# Nanobody variants against a GIY-YIG domain-containing protein

The target is a GIY-YIG domain-containing protein from Alphaproteobacteria.

Target sequence: MREGAKGGWVYIMADRYRGTIYVGVTADIVARVDHHKRGIGSDFCARYGLGRLVWMEFGEDIRACIEQEKRLKRWRRAWKFDLIERDNPLWRDISETAV

Starting nanobody, numbered sequentially along the chain: EVQLVESGGGLVQPGGSLRLSCAASGFTFEDHTMYWVRQAPGKGLEWVSEISNILNIKKYPQSVRGRFTISRDNAKNTLYLQMNSLRPEDTAVYYCAKRTGFLPLFGPILDGLVRGQGTLVTVSS

Folding the sequences together gives this model.
Amino acid sequence: MREGAKGGWVYIMADRYRGTIYVGVTADIVARVDHHKRGIGSDFCARYGLGRLVWMEFGEDIRACIEQEKRLKRWRRAWKFDLIERDNPLWRDISETAV
Amino acid sequence: EVQLVESGGGLVQPGGSLRLSCAASGFTFEDHTMYWVRQAPGKGLEWVSEISNILNIKKYPQSVRGRFTISRDNAKNTLYLQMNSLRPEDTAVYYCAKRTGFLPLFGPILDGLVRGQGTLVTVSS
């Protein structure tokens, strides 16, 4: 279980293989992904149907997670694709592994 | 406090097998990609294997692919390395490791790893 009060996740949602992506940060990845899939996680994700979790990385310090999220948002689209494809080349929905 | 304790090393003949274990504590093991790295006598660190926490994706350099298998047991907070068809060049201290920050877009995978004290594997006839 995730007992650390200061940890968090940086993550990427997508609609399809190499499609539209959304970078986010959360202290509770299970709850946050569930909210995205129900269309209440962000207006952007709901508007564009981004219900697939394609990448995530845990950080032990939520402040570092927030800074990493800011860095990822500035990355080129191609670099974010490389990051996803390192561990998820087919952009499978990995939400089931978030539990 | 992060602790990584490797075990299972020893002396083995070429062609033999060993299974290394790493007991982890002080962090949420299941949330982290885990690594094996090694250091042969007089050499620098070499990446040996990794297993992601996302899809249990296992990765190996060509030097060990087909001979070594990384695995993890999240319920026991334990990382394993099954080493088969061992060769003299596999002689090294083997370390279990985790990353202290986020994976860099560029740069060496070995930067930013915290490792245990290691377990010696000697492959000699």

The structures and binding effects described here, however plausible, are computed rather than measured.

## 1. E30R/L103I

In the starting binder, the first reference, E30 in CDR1 has no lasting target contact, while L103 in CDR3 touches target R86 and forms a backbone hydrogen bond with E57. What does E30R/L103I do to binding?

It enhances predicted binding, and this variant becomes the reference. R30 hydrogen-bonds to the backbone of target V99, while I103 keeps leucine's contacts and adds packing against E57. Either mutation could be responsible.

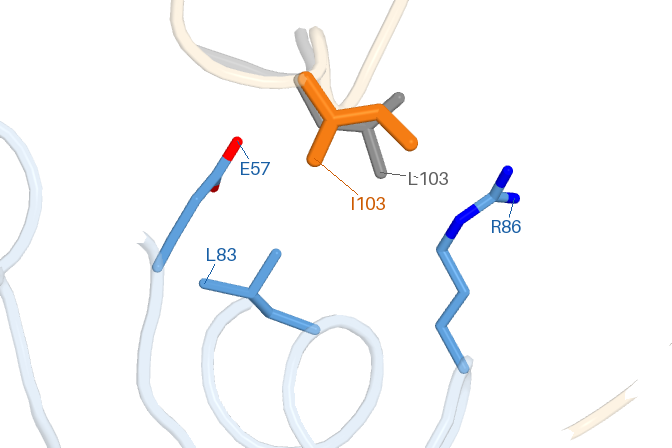
L103I beside target E57, L83 and R86, with the old side chain gray, the new one orange and target residues blue. The close-ups each come from a single predicted structure, whose polar contacts are dashed; the text follows the consensus of the predictions, so the two can differ.

## 2. H32N/F102V

Binder H32 in CDR1 rests on target F58, and F102 in CDR3 nestles between strand residues V10, E57 and G59 and helix residues A64, C65 and Q68 of the target. Does H32N/F102V hold the target more firmly than the reference does?

No, it is predicted to hold far less firmly, so the reference stays. No reliable binding arrangement emerges. Losing both rings plausibly removes important packing, though their shares cannot be separated.

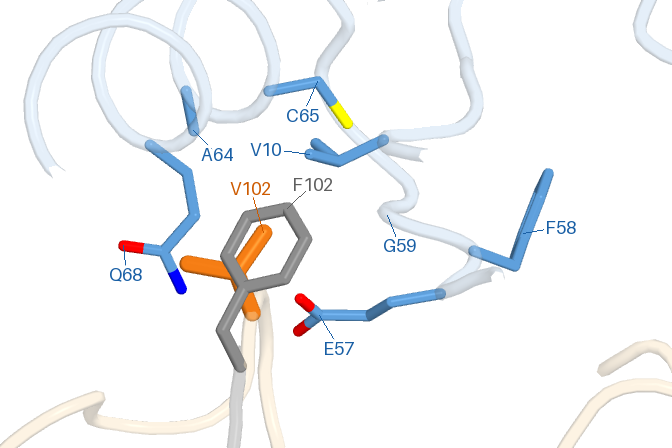
F102V with target V10, E57, G59, A64, C65 and Q68.

## 3. H32F/F106Y

Binder H32 touches target F58, and F106 in CDR3 lies against target W79. If H32F/F106Y is made, does binding suffer?

No, predicted binding improves, and both mutations are carried forward. F32 packs against target F58 and E60. Y106 keeps W79 and hydrogen-bonds to target D82, which binder L105 now touches too. Tyrosine's hydroxyl suits a helix offering an acid beside an aromatic ring, but the gain may come from either site.

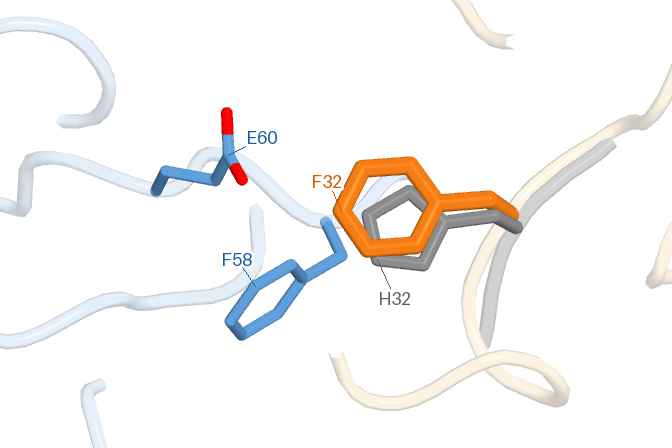
H32F beside target F58 and E60.

## 4. E50W/K98N

Binder E50 in CDR2 forms a salt bridge with target R86, close to the like-charged D87, and K98 in CDR3 forms another with target E60. Does E50W/K98N tend to improve or spoil binding?

It spoils predicted binding badly and is set aside. The binder cannot be placed with confidence. Giving up both charge pairs probably costs more than any relief from repulsion by D87, and tryptophan may also be too bulky.

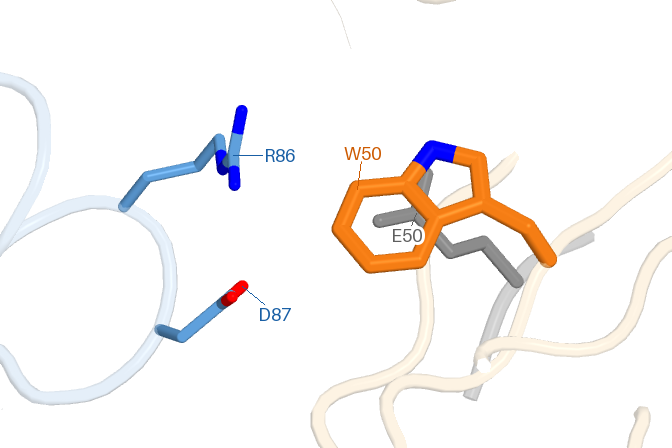
E50W near target R86 and D87.

## 5. S52D/Y106M

Binder S52 in CDR2 sits against target D87, while Y106 touches target W79 and hydrogen-bonds to D82. Does S52D/Y106M reduce binding?

Yes, computed binding drops sharply, and the reference stands. The modelled complex is too uncertain to supply contacts. Chemically, an aspartate beside D87 invites repulsion, and methionine offers neither tyrosine's ring nor its hydroxyl.

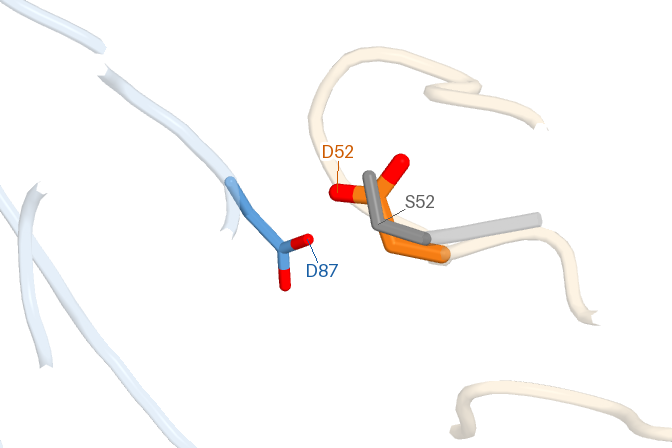
S52D next to target D87.

## 6. D31H

Binder D31 in CDR1 lies against the target's strand residues W9 and F58. What effect does D31H have on binding?

It enhances modelled binding and joins the reference. As the only mutation, it can take the credit. H31 touches the same residues, so the likely explanation is a better match: an imidazole ring suits aromatic neighbors better than a carboxylate, which is costly to shield from water.

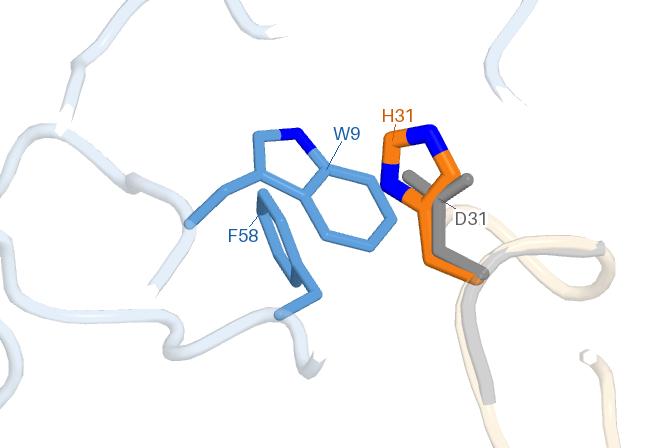
D31H with target W9 and F58.

## 7. T100V/F102P

In the binder's CDR3, T100 only grazes target E60, while F102 spans the site between the target's strands and helix. Is the target bound more firmly with T100V/F102P?

No, far less firmly in the prediction, and neither mutation is kept. V100 has no stable contact, and P102 reaches only target G59 and Q68. Binder I103 switches its backbone hydrogen bond from target E57 to Q68, and L105 leaves target W79 and D82. Proline's small, rigid ring may both underfill the site and reshape the loop.

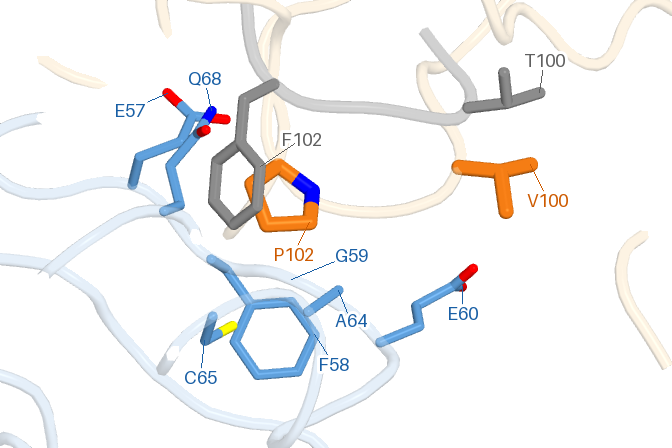
F102P and T100V with target E57, G59, E60, A64, C65 and Q68.

## 8. F32Y/F102L

Binder F32 rests on target F58 and E60, and F102 reaches from target V10 across to Q68. Would binding suffer with F32Y/F102L?

Yes, it is expected to suffer, so the reference is retained. Y32 keeps F58 and hydrogen-bonds to E60, but L102 loses target V10 and G59. Binder L105 trades target W79, D82 and L83 for Q68 and R71. Leucine may be too small to hold the loop in place, although a cost from Y32 cannot be excluded.

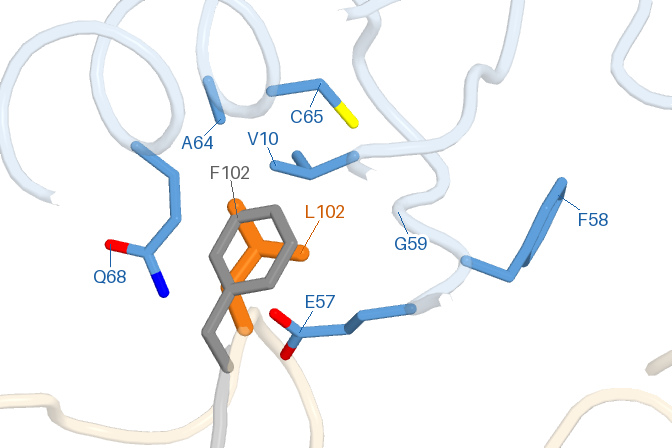
F102L among target V10, E57, G59, A64, C65 and Q68.

## 9. F102V/I103L

Binder F102 contacts both strands and helix, while I103 touches target E57 and R86 and has a backbone hydrogen bond to E57. Is F102V/I103L likely to improve or spoil binding?

It spoils predicted binding and is dropped. V102 retains only the target's helix residues A64, C65 and Q68. The backbone bond of L103 moves to Q68, and binder L105 shifts to target Q68 and L72. The resemblance to variant 8 points toward the missing phenyl ring.

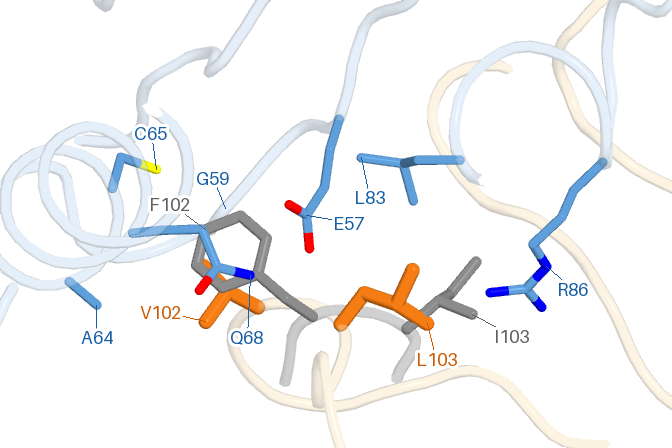
F102V and I103L with target E57, A64, C65, Q68 and R86.

## 10. I54L/F102N

Binder I54 in CDR2 meets the hydrophobic target residues M56 and I94, and F102 occupies its site between strands and helix. Does I54L/F102N weaken binding?

Yes, predicted binding weakens greatly, leaving the reference in place. L54 keeps the same partners, whereas N102 touches only target A64, C65 and Q68. Binder L105 loses target W79 and D82, and Y106 loses its bond to D82. A small polar amide in place of a hydrophobic ring is the likelier cause.

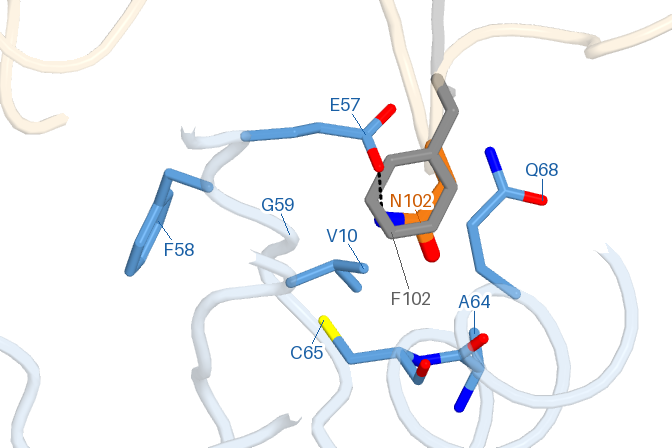
F102N amid target V10, E57, G59, A64, C65 and Q68.

## 11. N53L/I57T

In the binder's CDR2, N53 just brushes target W9, and I57 leans on target D87. What does N53L/I57T do to binding?

It leaves predicted binding about the same and is not adopted. L53 packs against target W9 and M56, T57 hydrogen-bonds to the backbone of D87, and binder S52 also gains a hydrogen bond to D87. These added contacts do not explain the flat result.

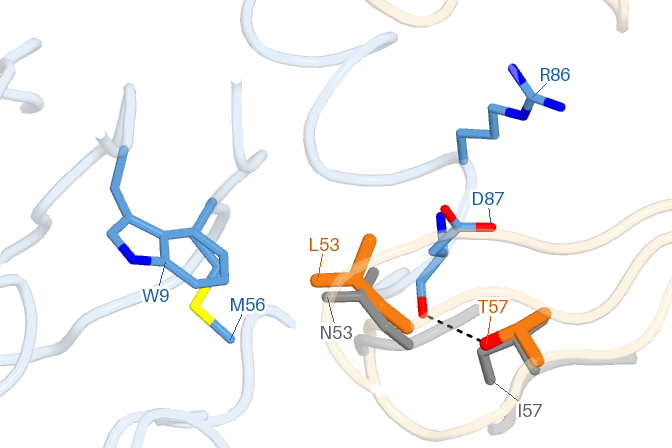
I57T and N53L with target W9, M56, R86 and D87.

## 12. K98H/L105F

Binder K98 pairs with target E60, and L105 in CDR3 lies among target W75, W79, D82 and L83. Does K98H/L105F grip the target more firmly?

No, the computed grip is much weaker, and the reference remains. H98 scarcely reaches E60, F105 keeps only W75 and W79, and binder Y106 loses its bond to target D82. Histidine, shorter and mostly uncharged, is probably a poor substitute in a salt bridge, and phenylalanine may fit this helix less well than leucine.

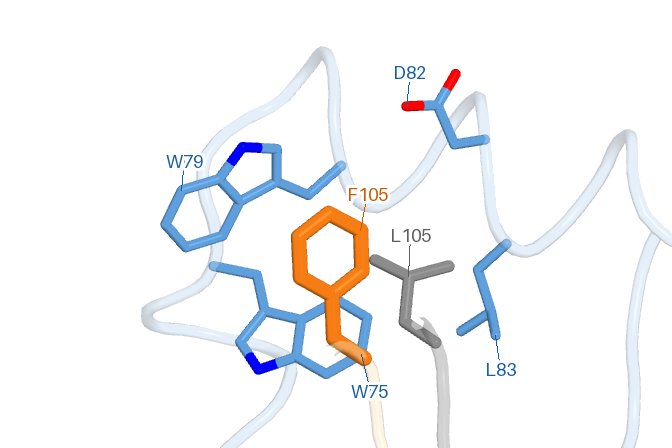
L105F beside target W75, W79, D82 and L83.

## 13. I103L/P108D

Binder I103 contacts target E57 and R86, while P108 in CDR3 has no persistent partner on the target. If I103L/P108D is made, does binding suffer?

No, modelled binding improves, making this variant the reference. L103, the starting residue restored, keeps R86 and the backbone bond to E57 but stops packing against E57. Target W79 is contacted by binder Y106 and no longer by L105. D108 makes no lasting contact, so the reason is unclear; replacing proline might let the loop settle more comfortably.

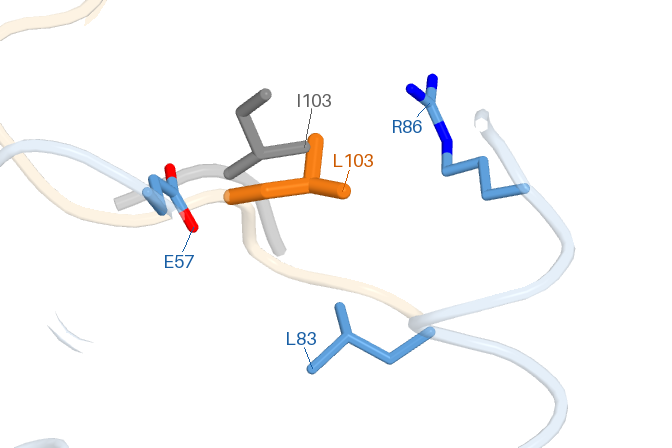
I103L near target E57, L83 and R86.

## 14. F32S/G101I

Binder F32 covers target F58 and E60, and G101 in CDR3 only skims target E57. Does F32S/G101I tend to help or harm binding?

It harms predicted binding and is not carried forward. S32 has no sustained contact, I101 still hardly meets E57, and binder S52 loses target D87. Binder F102 picks up target F58, but this apparently cannot make up for the lost ring at position 32.

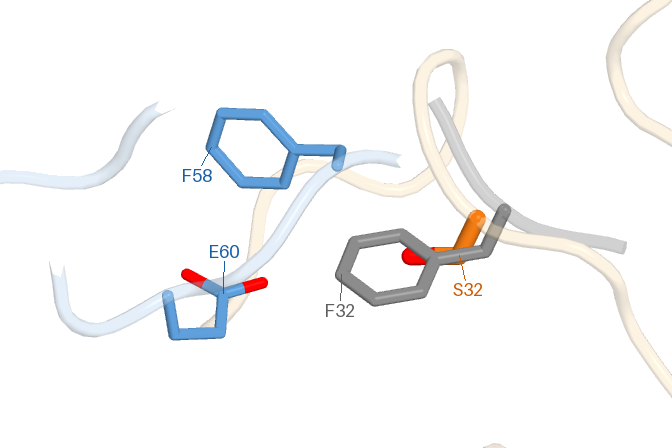
F32S with target F58 and E60.

## 15. R30Q

Binder R30 rests against target V99 and hydrogen-bonds to its backbone. Does R30Q reduce binding?

No, predicted binding roughly holds, and the reference keeps R30. Q30 still touches V99 without the hydrogen bond, suggesting that neither this bond nor the positive charge matters much.

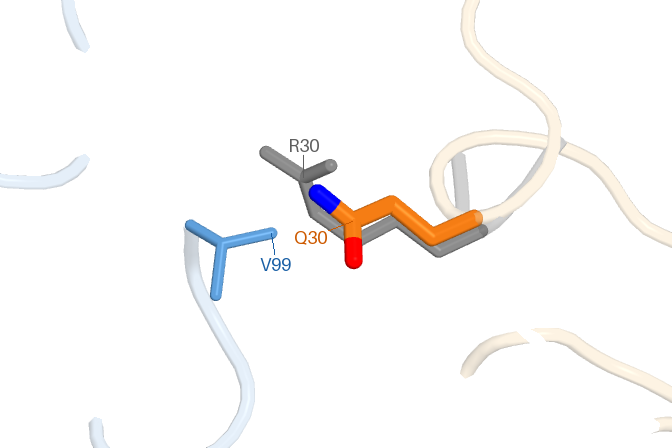
R30Q next to target V99.

## 16. R30V/L103W

Binder R30 engages target V99, while L103 touches target R86 and has a backbone hydrogen bond to E57. How does R30V/L103W affect binding?

It severely impairs predicted binding, and the reference is unchanged. V30 still touches V99, W103 keeps leucine's contacts, and binder L105 regains target W79, so the contacts offer little explanation. Since position 30 tolerates glutamine, tryptophan's bulk is the stronger suspect, though neither mutation is tested alone.

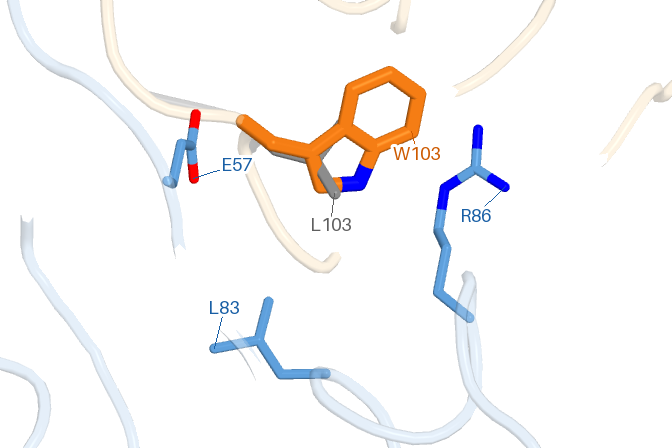
L103W alongside target E57, L83 and R86.

## What this target wants from a binder

The best design overall is variant 13, predicted to bind far better than the start, from which it differs by E30R/D31H/H32F/F106Y/P108D.

Final sequence: EVQLVESGGGLVQPGGSLRLSCAASGFTFRHFTMYWVRQAPGKGLEWVSEISNILNIKKYPQSVRGRFTISRDNAKNTLYLQMNSLRPEDTAVYYCAKRTGFLPLYGDILDGLVRGQGTLVTVSS

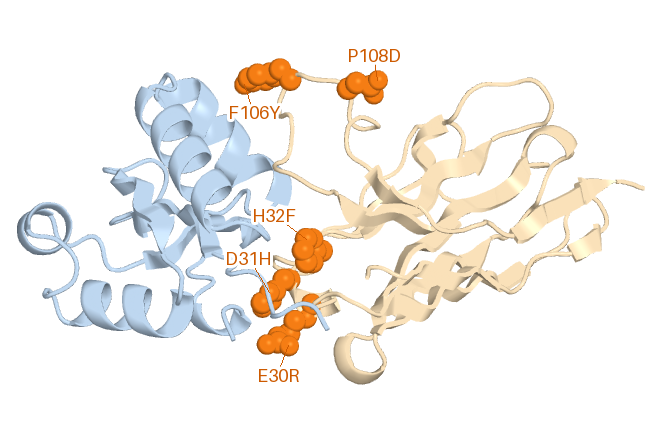
The final complex, with the target pale blue, the binder pale orange and side chains that differ from the start as orange spheres.

The predictions favor phenylalanine at binder position 102, bridging the target's strands and helix. Every variant replacing it fares worse, although each carries another mutation. Nearby, they favor leucine or isoleucine at 103 with a backbone bond to target E57, leucine at 105 against target W75, D82 and L83, and tyrosine at 106 for target W79 and D82.

In CDR1, they favor rings: histidine at 31 against target W9 and F58, and phenylalanine at 32 against F58 and E60. Position 30 accepts arginine or glutamine. The best model also keeps hydrophobic binder I54 and L55 against target I94, and salt bridges from binder E50, K59 and K98 to target R86, D87 and E60, respectively.

Judging from paired mutations, the predictions favor avoiding smaller side chains at binder positions 32 and 102, bulky aromatics at 103 and 105, an acid at 52, and loss of the charges at 50 and 98.